# Fitting a minibinder to a Listeria aldolase

How can one small protein satisfy both charged groups and greasy surfaces? That is the problem posed by this site on the bifunctional 4-hydroxy-2-oxoglutarate aldolase/2-dehydro-3-deoxy-phosphogluconate aldolase from Listeria, where arginines, a lysine and glutamates share the space with aromatic rings and prolines. Every structure and outcome here is predicted, and none is measured.

Target sequence: MLTMEKDQLMAIIRDVAKEDIIPIVELLLEEGITTLEVSLSNETKGLACLEALSQHFSAKQLTIGAGTVVEKNQIQKVKQAGATFIITPGFEKSIVEECLKQDIAVFPGVFSPGEIMEGIQLGVEIFKVFPAGTLGPTYIKSLRGPFPNIHLMAVGGVDSGNIAEFKAAGCDSYAIGSELVPRGATKAMLNQIRENVKAFQR

Starting 73-residue binder: ESDWEEQQERFGRLLKEAMADPDSPEARAFLARYGHGRAPRFLRRFARRMIRAFRAAGRIPPEVEREFLRAFS

This is the structural model for those sequences.
Amino acid sequence: MLTMEKDQLMAIIRDVAKEDIIPIVELLLEEGITTLEVSLSNETKGLACLEALSQHFSAKQLTIGAGTVVEKNQIQKVKQAGATFIITPGFEKSIVEECLKQDIAVFPGVFSPGEIMEGIQLGVEIFKVFPAGTLGPTYIKSLRGPFPNIHLMAVGGVDSGNIAEFKAAGCDSYAIGSELVPRGATKAMLNQIRENVKAFQR
Amino acid sequence: ESDWEEQQERFGRLLKEAMADPDSPEARAFLARYGHGRAPRFLRRFARRMIRAFRAAGRIPPEVEREFLRAFS
């Protein structure tokens, strides 16, 4: 069963070419980041990255998931490419049900207690609260009240300067995009990416 | 091709600012750019969800909710 640890960081990879992904992820692993989401915004690029990662790294080294999954037919594609979990931009019951039917973990995007309640009924264990920065820590704290025992992963607008506020608000883990790995990053940017990771680890 | 989540995050920030000061030139420009059918469907759905969540949380008054839901119907 896939789990996220308390205070764990997940890297979100967007628009990175197949030839750049291996060195970038080797760096992330060196810095202690062992879970990542590959965005399917560019499906061809995303699937190529998932495949390259799953062929290069063992499941003991790296946990990889697919993000921006918006259609049911993508679920099988990402599973075949080596993803072990799926993240959706919002809560779509039919996609959540299909992930569970195909026995792949899903972290649906949610705003509201109603979406969380529906996810719980379906068997969802980890909820992506998105966009966390826009909603704000006060809203997320109020969301935690009815649900003391669920796993809330804060996504969107979280950076090294505000992450402590989201932790205090009751978030359990964090997925970080461009503040960690810039969109379209290349292996020429490894030093920048290392510094980005270190900023979150102070 | 743009990342849907980055678009939602950026759009969400602009929507929040517009709802906080709906008579501002920035709010008017936001609605001119995205409102009344101009935004893609996934952003319109996201907008409606966010407007309703902010209203339920007491972060916007009913008249702002009504205006913005109309813009993203």
């Amino acid at each position: 069963m896939l789990t996220m640890e308390k205070d764990q960081l997940m890297a979100i990879i967007r628009d990175v070419a197949k030839e750049d992904i291996i060195p970038i992820v080797e760096l992330l692993l060196e810095e202690g980041i062992t879970t990542l989401e590959v965005s399917l915004s560019n499906e061809t690029k995303g699937l190529a990255c998932l495949e390259a990662l799953s062929q290069h790294f063992s499941a003991k080294q790296l946990t990889i998931g697919a993000g921006t999954v918006v259609e049911k037919n993508q679920i099988q594609k990402v599973k075949q490419a080596g993803a072990t979990f799926i993240i959706t931009p919002g809560f779509e019951k039919s996609i959540v049900e299909e992930c569970l039917k195909q026995d792949i973990a899903v972290f649906p995007g949610v705003f509201s207690p109603g979406e969380i309640m529906e996810g719980i009924q379906l068997g969802v264990e980890i909820f992506k609260v998105f966009p966390a920065g826009t909603l704000g820590p006060t809203y997320i704290k109020s969301l935690r009240g009815p649900f003391p025992n669920i796993h809330l992963m804060a996504v969107g607008g979280v950076d090294s300067g505000n992450i402590a506020e989201f932790k205090a608000a009751g978030c359990d883990s964090y997925a970080i995009g461009s503040e960690l790995v810039p969109r379209g990053a290349t292996k020429a940017m490894l030093n920048q990416i290392r510094e980005n990771v270190k900023a979150f680890q102070r | 091709e743009s990342d849907w989540e980055e678009q939602q995050e950026r759009f969400g920030r602009l929507l929040k600012e517009a709802m906080a000061d709906p008579d501002s030139p920035e709010a008017r420009a936001f609605l001119a750019r995205y409102g009344h059918g101009r935004a893609p469907r996934f952003l319109r759905r996201f907008a409606r969800r966010m407007i309703r969540a902010f209203r339920a949380a007491g972060r916007i008054p009913p008249e702002v909710e009504r205006e913005f839901l109309r813009a993203f119907s």

Each step makes replacements in the baseline, the best design so far.

## 1. G12A

Gly12, in binder helix 1, only grazes target Thr134. With G12A, the binder is expected to bind about as tightly. The added methyl rests on Thr134, but binder Met50 loses its contact there, which may cancel the gain. The baseline stays.

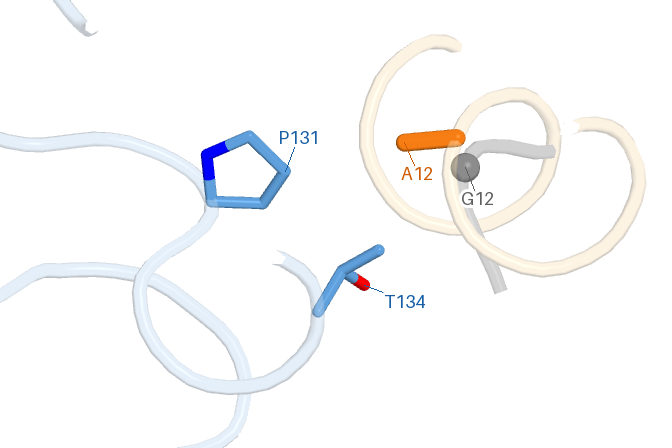
G12A beside target Pro131 and Thr134, with the old residue gray, the new one orange and target residues blue. Here and below, any dashes link polar atoms that lie close in one sampled model; some don't hold up in repeat predictions, and the text doesn't count them.

## 2. Q8M

Gln8, also in helix 1, brushes target Phe130. If we introduce Q8M, the prediction is steady binding. Methionine settles against the ring, but that alone seems to add little, and we keep glutamine.

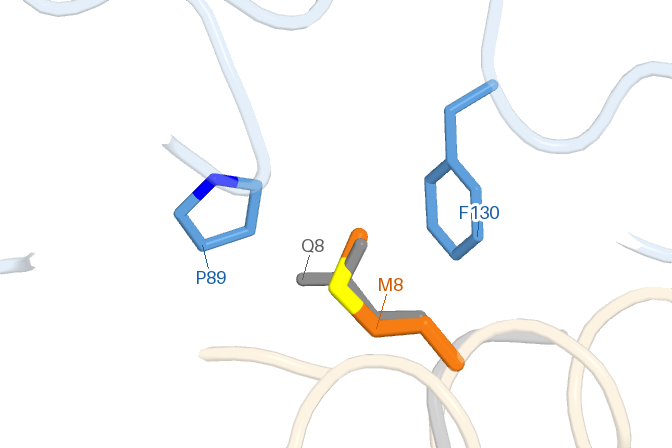
Q8M beside target Pro89 and Phe130.

## 3. W4R, F46Q, A53L and R59F

Trp4 in helix 1 lies against target Thr68 and Val70. In helix 3, Phe46 covers target Phe111 and Pro131, and Ala53 skims target Tyr139. Loop residue Arg59 hydrogen-bonds to the backbone of target Leu135.

This variant's predicted binding underperforms the baseline, so we discard it. It cannot be placed reliably on the target, leaving no contacts to explain the loss.

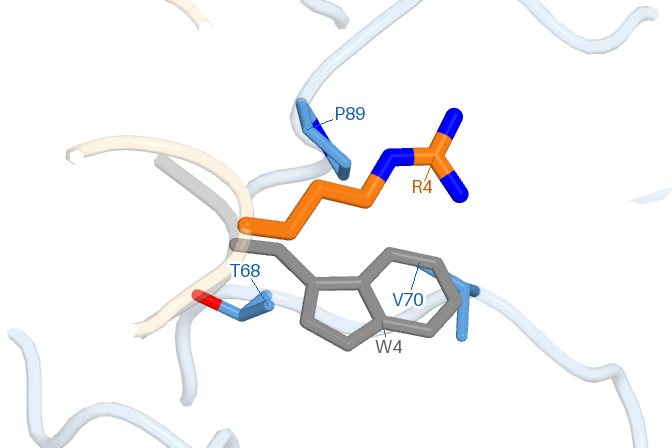
W4R with target Thr68, Val70 and Pro89.

## 4. S2Q

Ser2, in the binder's opening loop, lightly touches target Ser41 and Arg183. With S2Q, binding is expected to stay much the same. Glutamine merely brushes Arg183, apparently adding nothing useful, and serine stays.

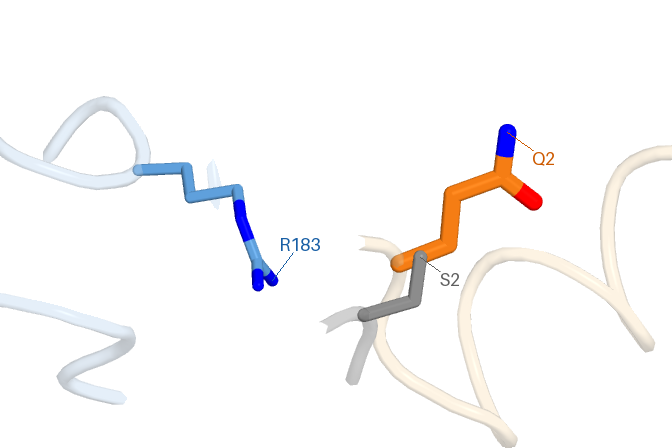
S2Q beside target Arg183.

## 5. R59W

Binder Arg59 offers a hydrogen bond to the backbone of target Leu135. If we introduce R59W, we see tighter predicted binding. Tryptophan lies against target Thr138 and Tyr139, and its broad ring probably buries enough surface to outweigh both the lost bond and a lost contact between binder Glu5 and target Pro89. R59W enters the baseline.

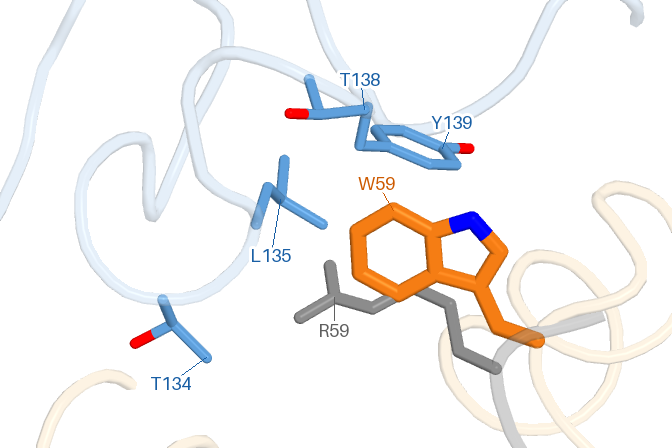
R59W among target Thr134, Leu135, Thr138 and Tyr139.

## 6. E6L, R45W, M50R and A53V

Glu6 in helix 1 and Arg45 in helix 3 form salt bridges with target Arg183 and Glu92, respectively. Binder Met50 rests on target Phe111, while Ala53 just reaches target Phe111 and Tyr139.

The variant's computed binding falls far below the baseline, and we reject it. No dependable bound arrangement emerges. Removing two salt bridges and putting a charge on a nonpolar patch could both hurt, but their effects cannot be separated.

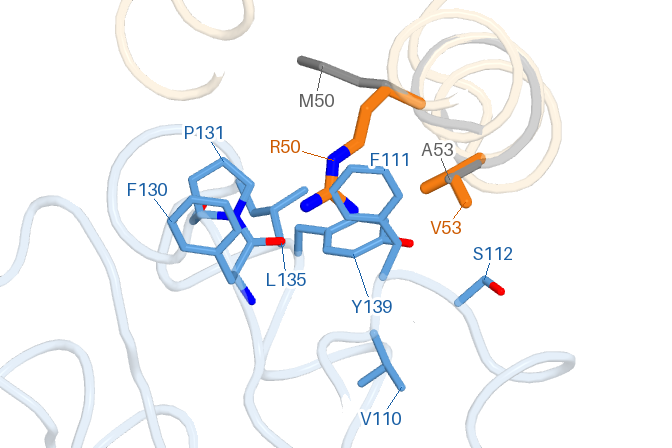
A53V and M50R, laid onto the earlier design's pose, near target Phe111, Pro131, Leu135 and Tyr139.

## 7. F46M

Binder Phe46 spans target Phe111 and Pro131. With F46M, the binder is expected to bind less tightly. Methionine retains only Pro131 here, suggesting that a flexible chain fills this space less well than a flat ring. We keep phenylalanine.

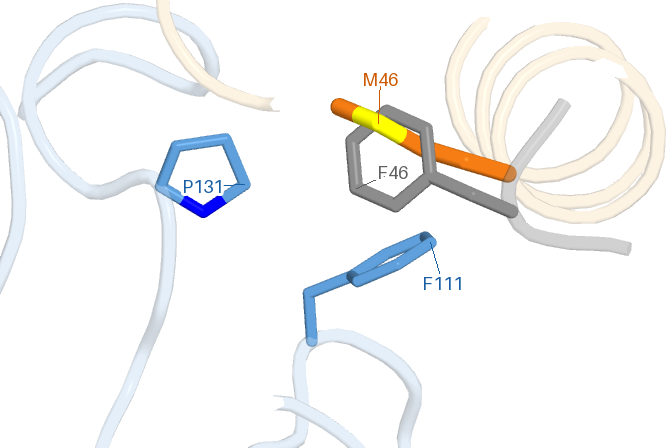
F46M beside target Phe111 and Pro131.

## 8. S2E, G12A and A53V

In this baseline, binder Ser2 hydrogen-bonds to target Arg183, Gly12 grazes target Thr134, and Ala53 skims target Phe111 and Tyr139. If we introduce all three replacements, the prediction is tighter binding, and they carry forward.

Glu2 hardly meets Arg183, but Ala12 sits against Thr134 and Val53 engages both rings. Binder Glu1, Asp3 and Trp4 gain hydrogen bonds to target Arg183, Ser39 and Ser41, respectively, while Asp3 loses its salt bridge to Arg183 and Trp59 leaves target Thr138. Since G12A alone was neutral earlier, valine's bulk or the rearranged loop may matter more, though neither is isolated.

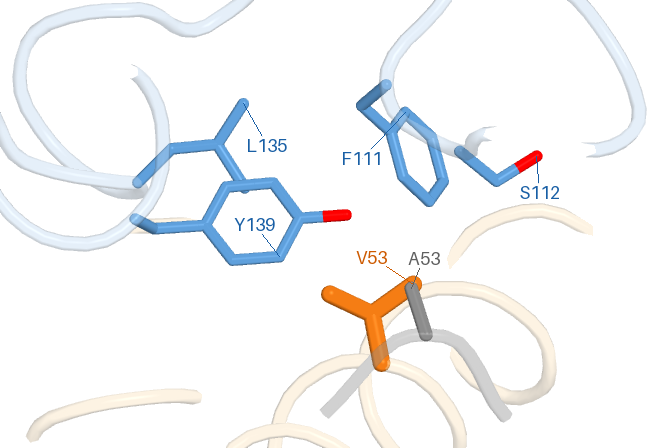
A53V among target Phe111, Ser112, Leu135 and Tyr139.

## 9. Q8M

Binder Gln8 now lies against target Phe130. The Q8M variant's predicted binding outperforms the baseline, and we adopt it. Methionine contacts both Pro89 and Phe130 on the target, although binder Met50 loses target Leu135. In step 2 it reached only Phe130, so the intervening replacements may have positioned it to cover more nonpolar surface.

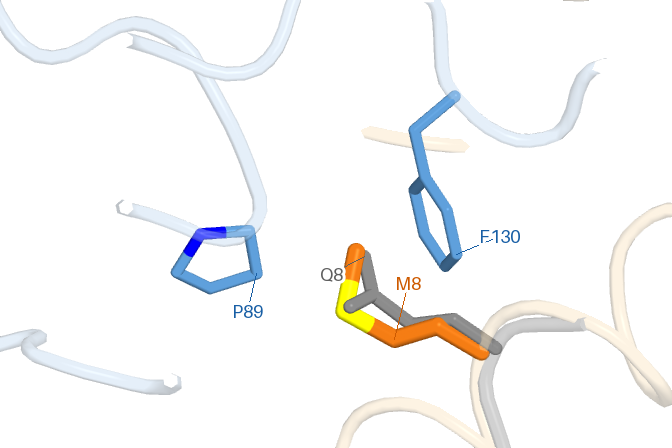
Q8M with target Pro89 and Phe130.

## 10. W4R, D21R, M50L and P61S

Binder Trp4 touches target Ser41 and Thr68, with a backbone hydrogen bond to Ser41, and Met50 rests on target Phe111. Asp21 and Pro61, in binder loops, make no lasting target contact. With these replacements, the binder is expected to bind more tightly, and all four join the baseline.

Arg4 keeps the hydrogen bond and lies along target Thr68 and Val70, showing that arginine can also supply packing. Leu50 keeps Phe111, Arg21 and Ser61 remain unengaged, and binder Arg45 regains its salt bridge to target Glu92. No single replacement can take the credit.

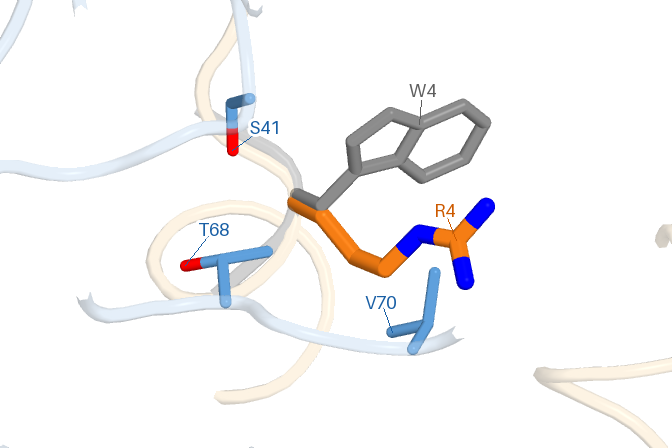
W4R beside target Ser41, Thr68 and Val70.

## 11. F46Y

Binder Phe46 still covers target Phe111 and Pro131. If we introduce F46Y, modelled binding holds steady. Tyrosine retains Phe111 but not Pro131, and binder Ala12 slips off target Thr134. Together with step 7, this suggests that the aromatic ring is what counts. The baseline is unchanged.

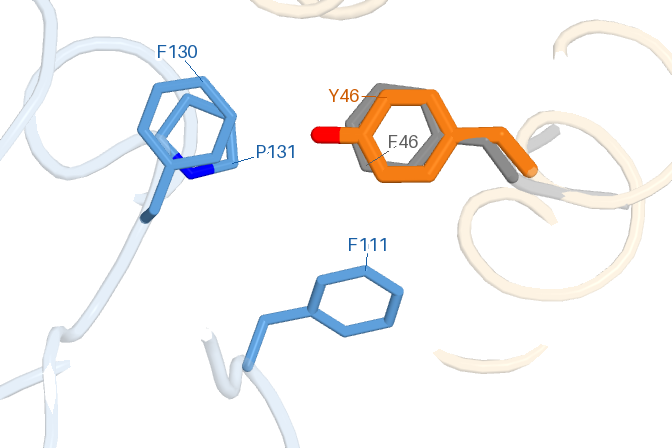
F46Y near target Phe111, Phe130 and Pro131.

## 12. L50M

Binder Leu50 sits against target Phe111. The L50M variant's predicted binding parallels the baseline. Methionine makes the same contact, though binder Trp59 loses target Leu135. Either side chain seems adequate, so M50L probably did not drive the gain in step 10. Leucine stays.

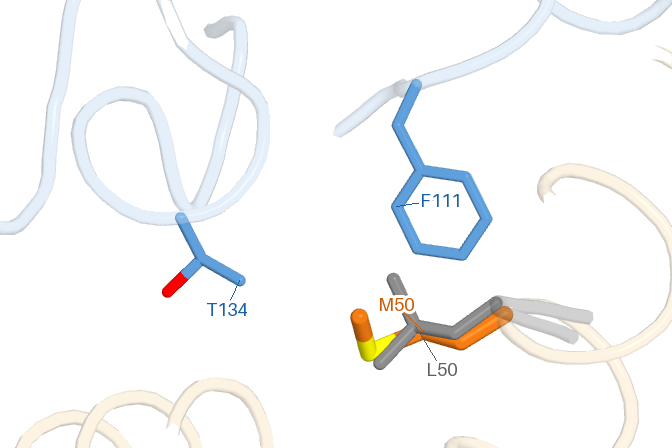
L50M near target Phe111 and Thr134.

## 13. R4W, E9R, F46M and R49L

Binder Arg4 meets target Ser41, Thr68 and Val70. Glu9, in helix 1, touches target Phe130 and Gly156 and hydrogen-bonds to the Gly157 backbone. In helix 3, Phe46 covers target Phe111 and Pro131, while Arg49 lies on Phe111 and pairs with target Glu115. With these replacements, the binder is expected to bind far less tightly, and none is kept.

Trp4 finds target Val70 and Pro89, and Met46 retains both partners. However, Arg9 keeps only Gly156 and Leu49 only Phe111, while binder contacts with target Arg14 and Ser39 thin out. The lost polar interactions are plausible causes, but the replacements act together.

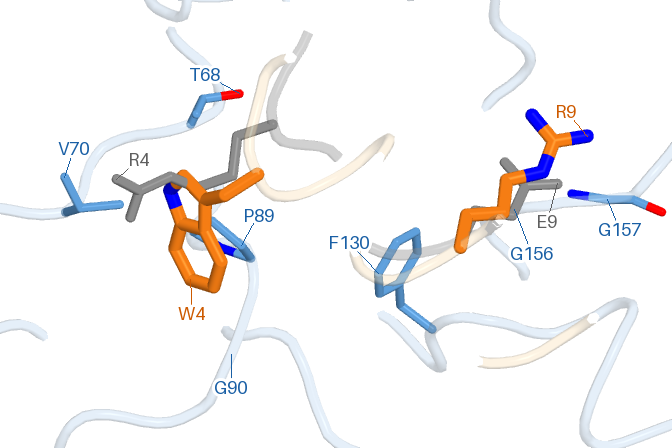
E9R and R4W among target Thr68, Val70, Pro89, Phe130, Gly156 and Gly157.

## 14. D3P

Asp3, in the binder's opening loop, forms a salt bridge with target Arg14 and hydrogen bonds with target Ser39 and Ser41. If we introduce D3P, we see much looser predicted binding. Proline touches target Ser41 and Arg183 but cannot replace those bonds. Binder Glu1 and Arg4 also lose their backbone hydrogen bonds, perhaps because its rigid ring reshapes the loop. We keep aspartate.

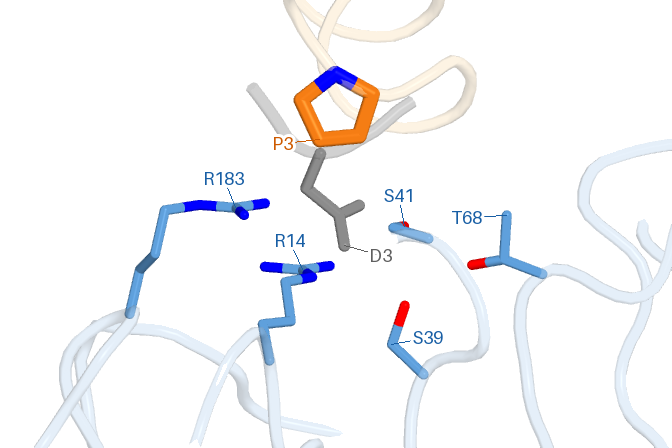
D3P among target Arg14, Ser39, Ser41, Thr68 and Arg183.

## 15. E5F

Glu5, in binder helix 1, bridges target Arg14 and Lys128 and touches Pro89 and Phe130, but sits near the like charge of target Glu37. The E5F variant's computed binding greatly underperforms the baseline.

Phenylalanine nestles among target Thr68, Ile87, Thr88, Pro89 and Phe130, and neighboring contacts shift, with binder Arg4 losing its hydrogen bond to target Ser41. Broader packing and relief from repulsion apparently cannot repay the lost salt bridges. Glutamate stays.

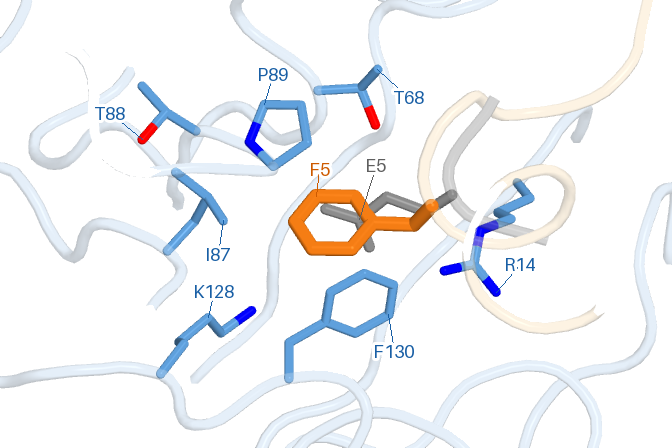
E5F among target Arg14, Thr68, Ile87, Thr88, Pro89, Lys128 and Phe130.

## What this target wants

The best design comes from step 10 and is predicted to bind far better than the start. It carries S2E, W4R, Q8M, G12A, D21R, M50L, A53V, R59W and P61S.

Final sequence: EEDREEQMERFARLLKEAMARPDSPEARAFLARYGHGRAPRFLRRFARRLIRVFRAAGWISPEVEREFLRAFS

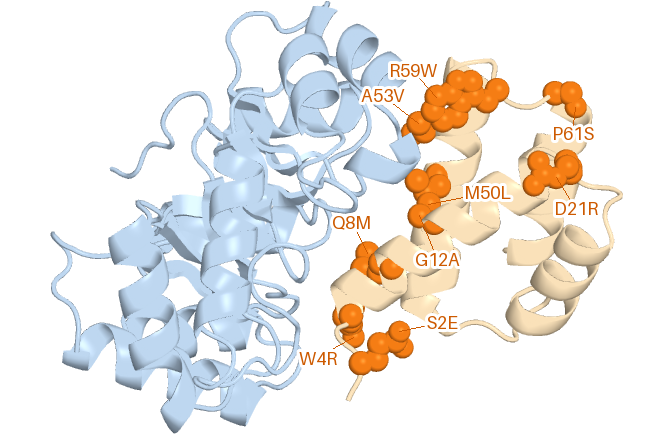
The final complex, with the target pale blue, the binder pale orange and side chains that differ from the start as orange spheres.

The predictions favor acidic side chains near the binder's N-terminus. The clearest cases are Asp3, facing target Arg14, Ser39 and Ser41, and Glu5, facing target Arg14 and Lys128. Binder Glu6, Glu9, Arg45 and Arg49 also have polar partners, though they were replaced only in groups.

Around these anchors, the predictions favor nonpolar packing: methionine at binder position 8 against target Pro89 and Phe130, an aromatic ring at 46 and leucine or methionine at 50 against target Phe111, and tryptophan at 59 against target Tyr139. Binder Val53 fits this pattern, though its own contribution is uncertain. The predictions argue against removing the ring at 46, putting proline at 3, or trading paired charges for hydrophobic bulk.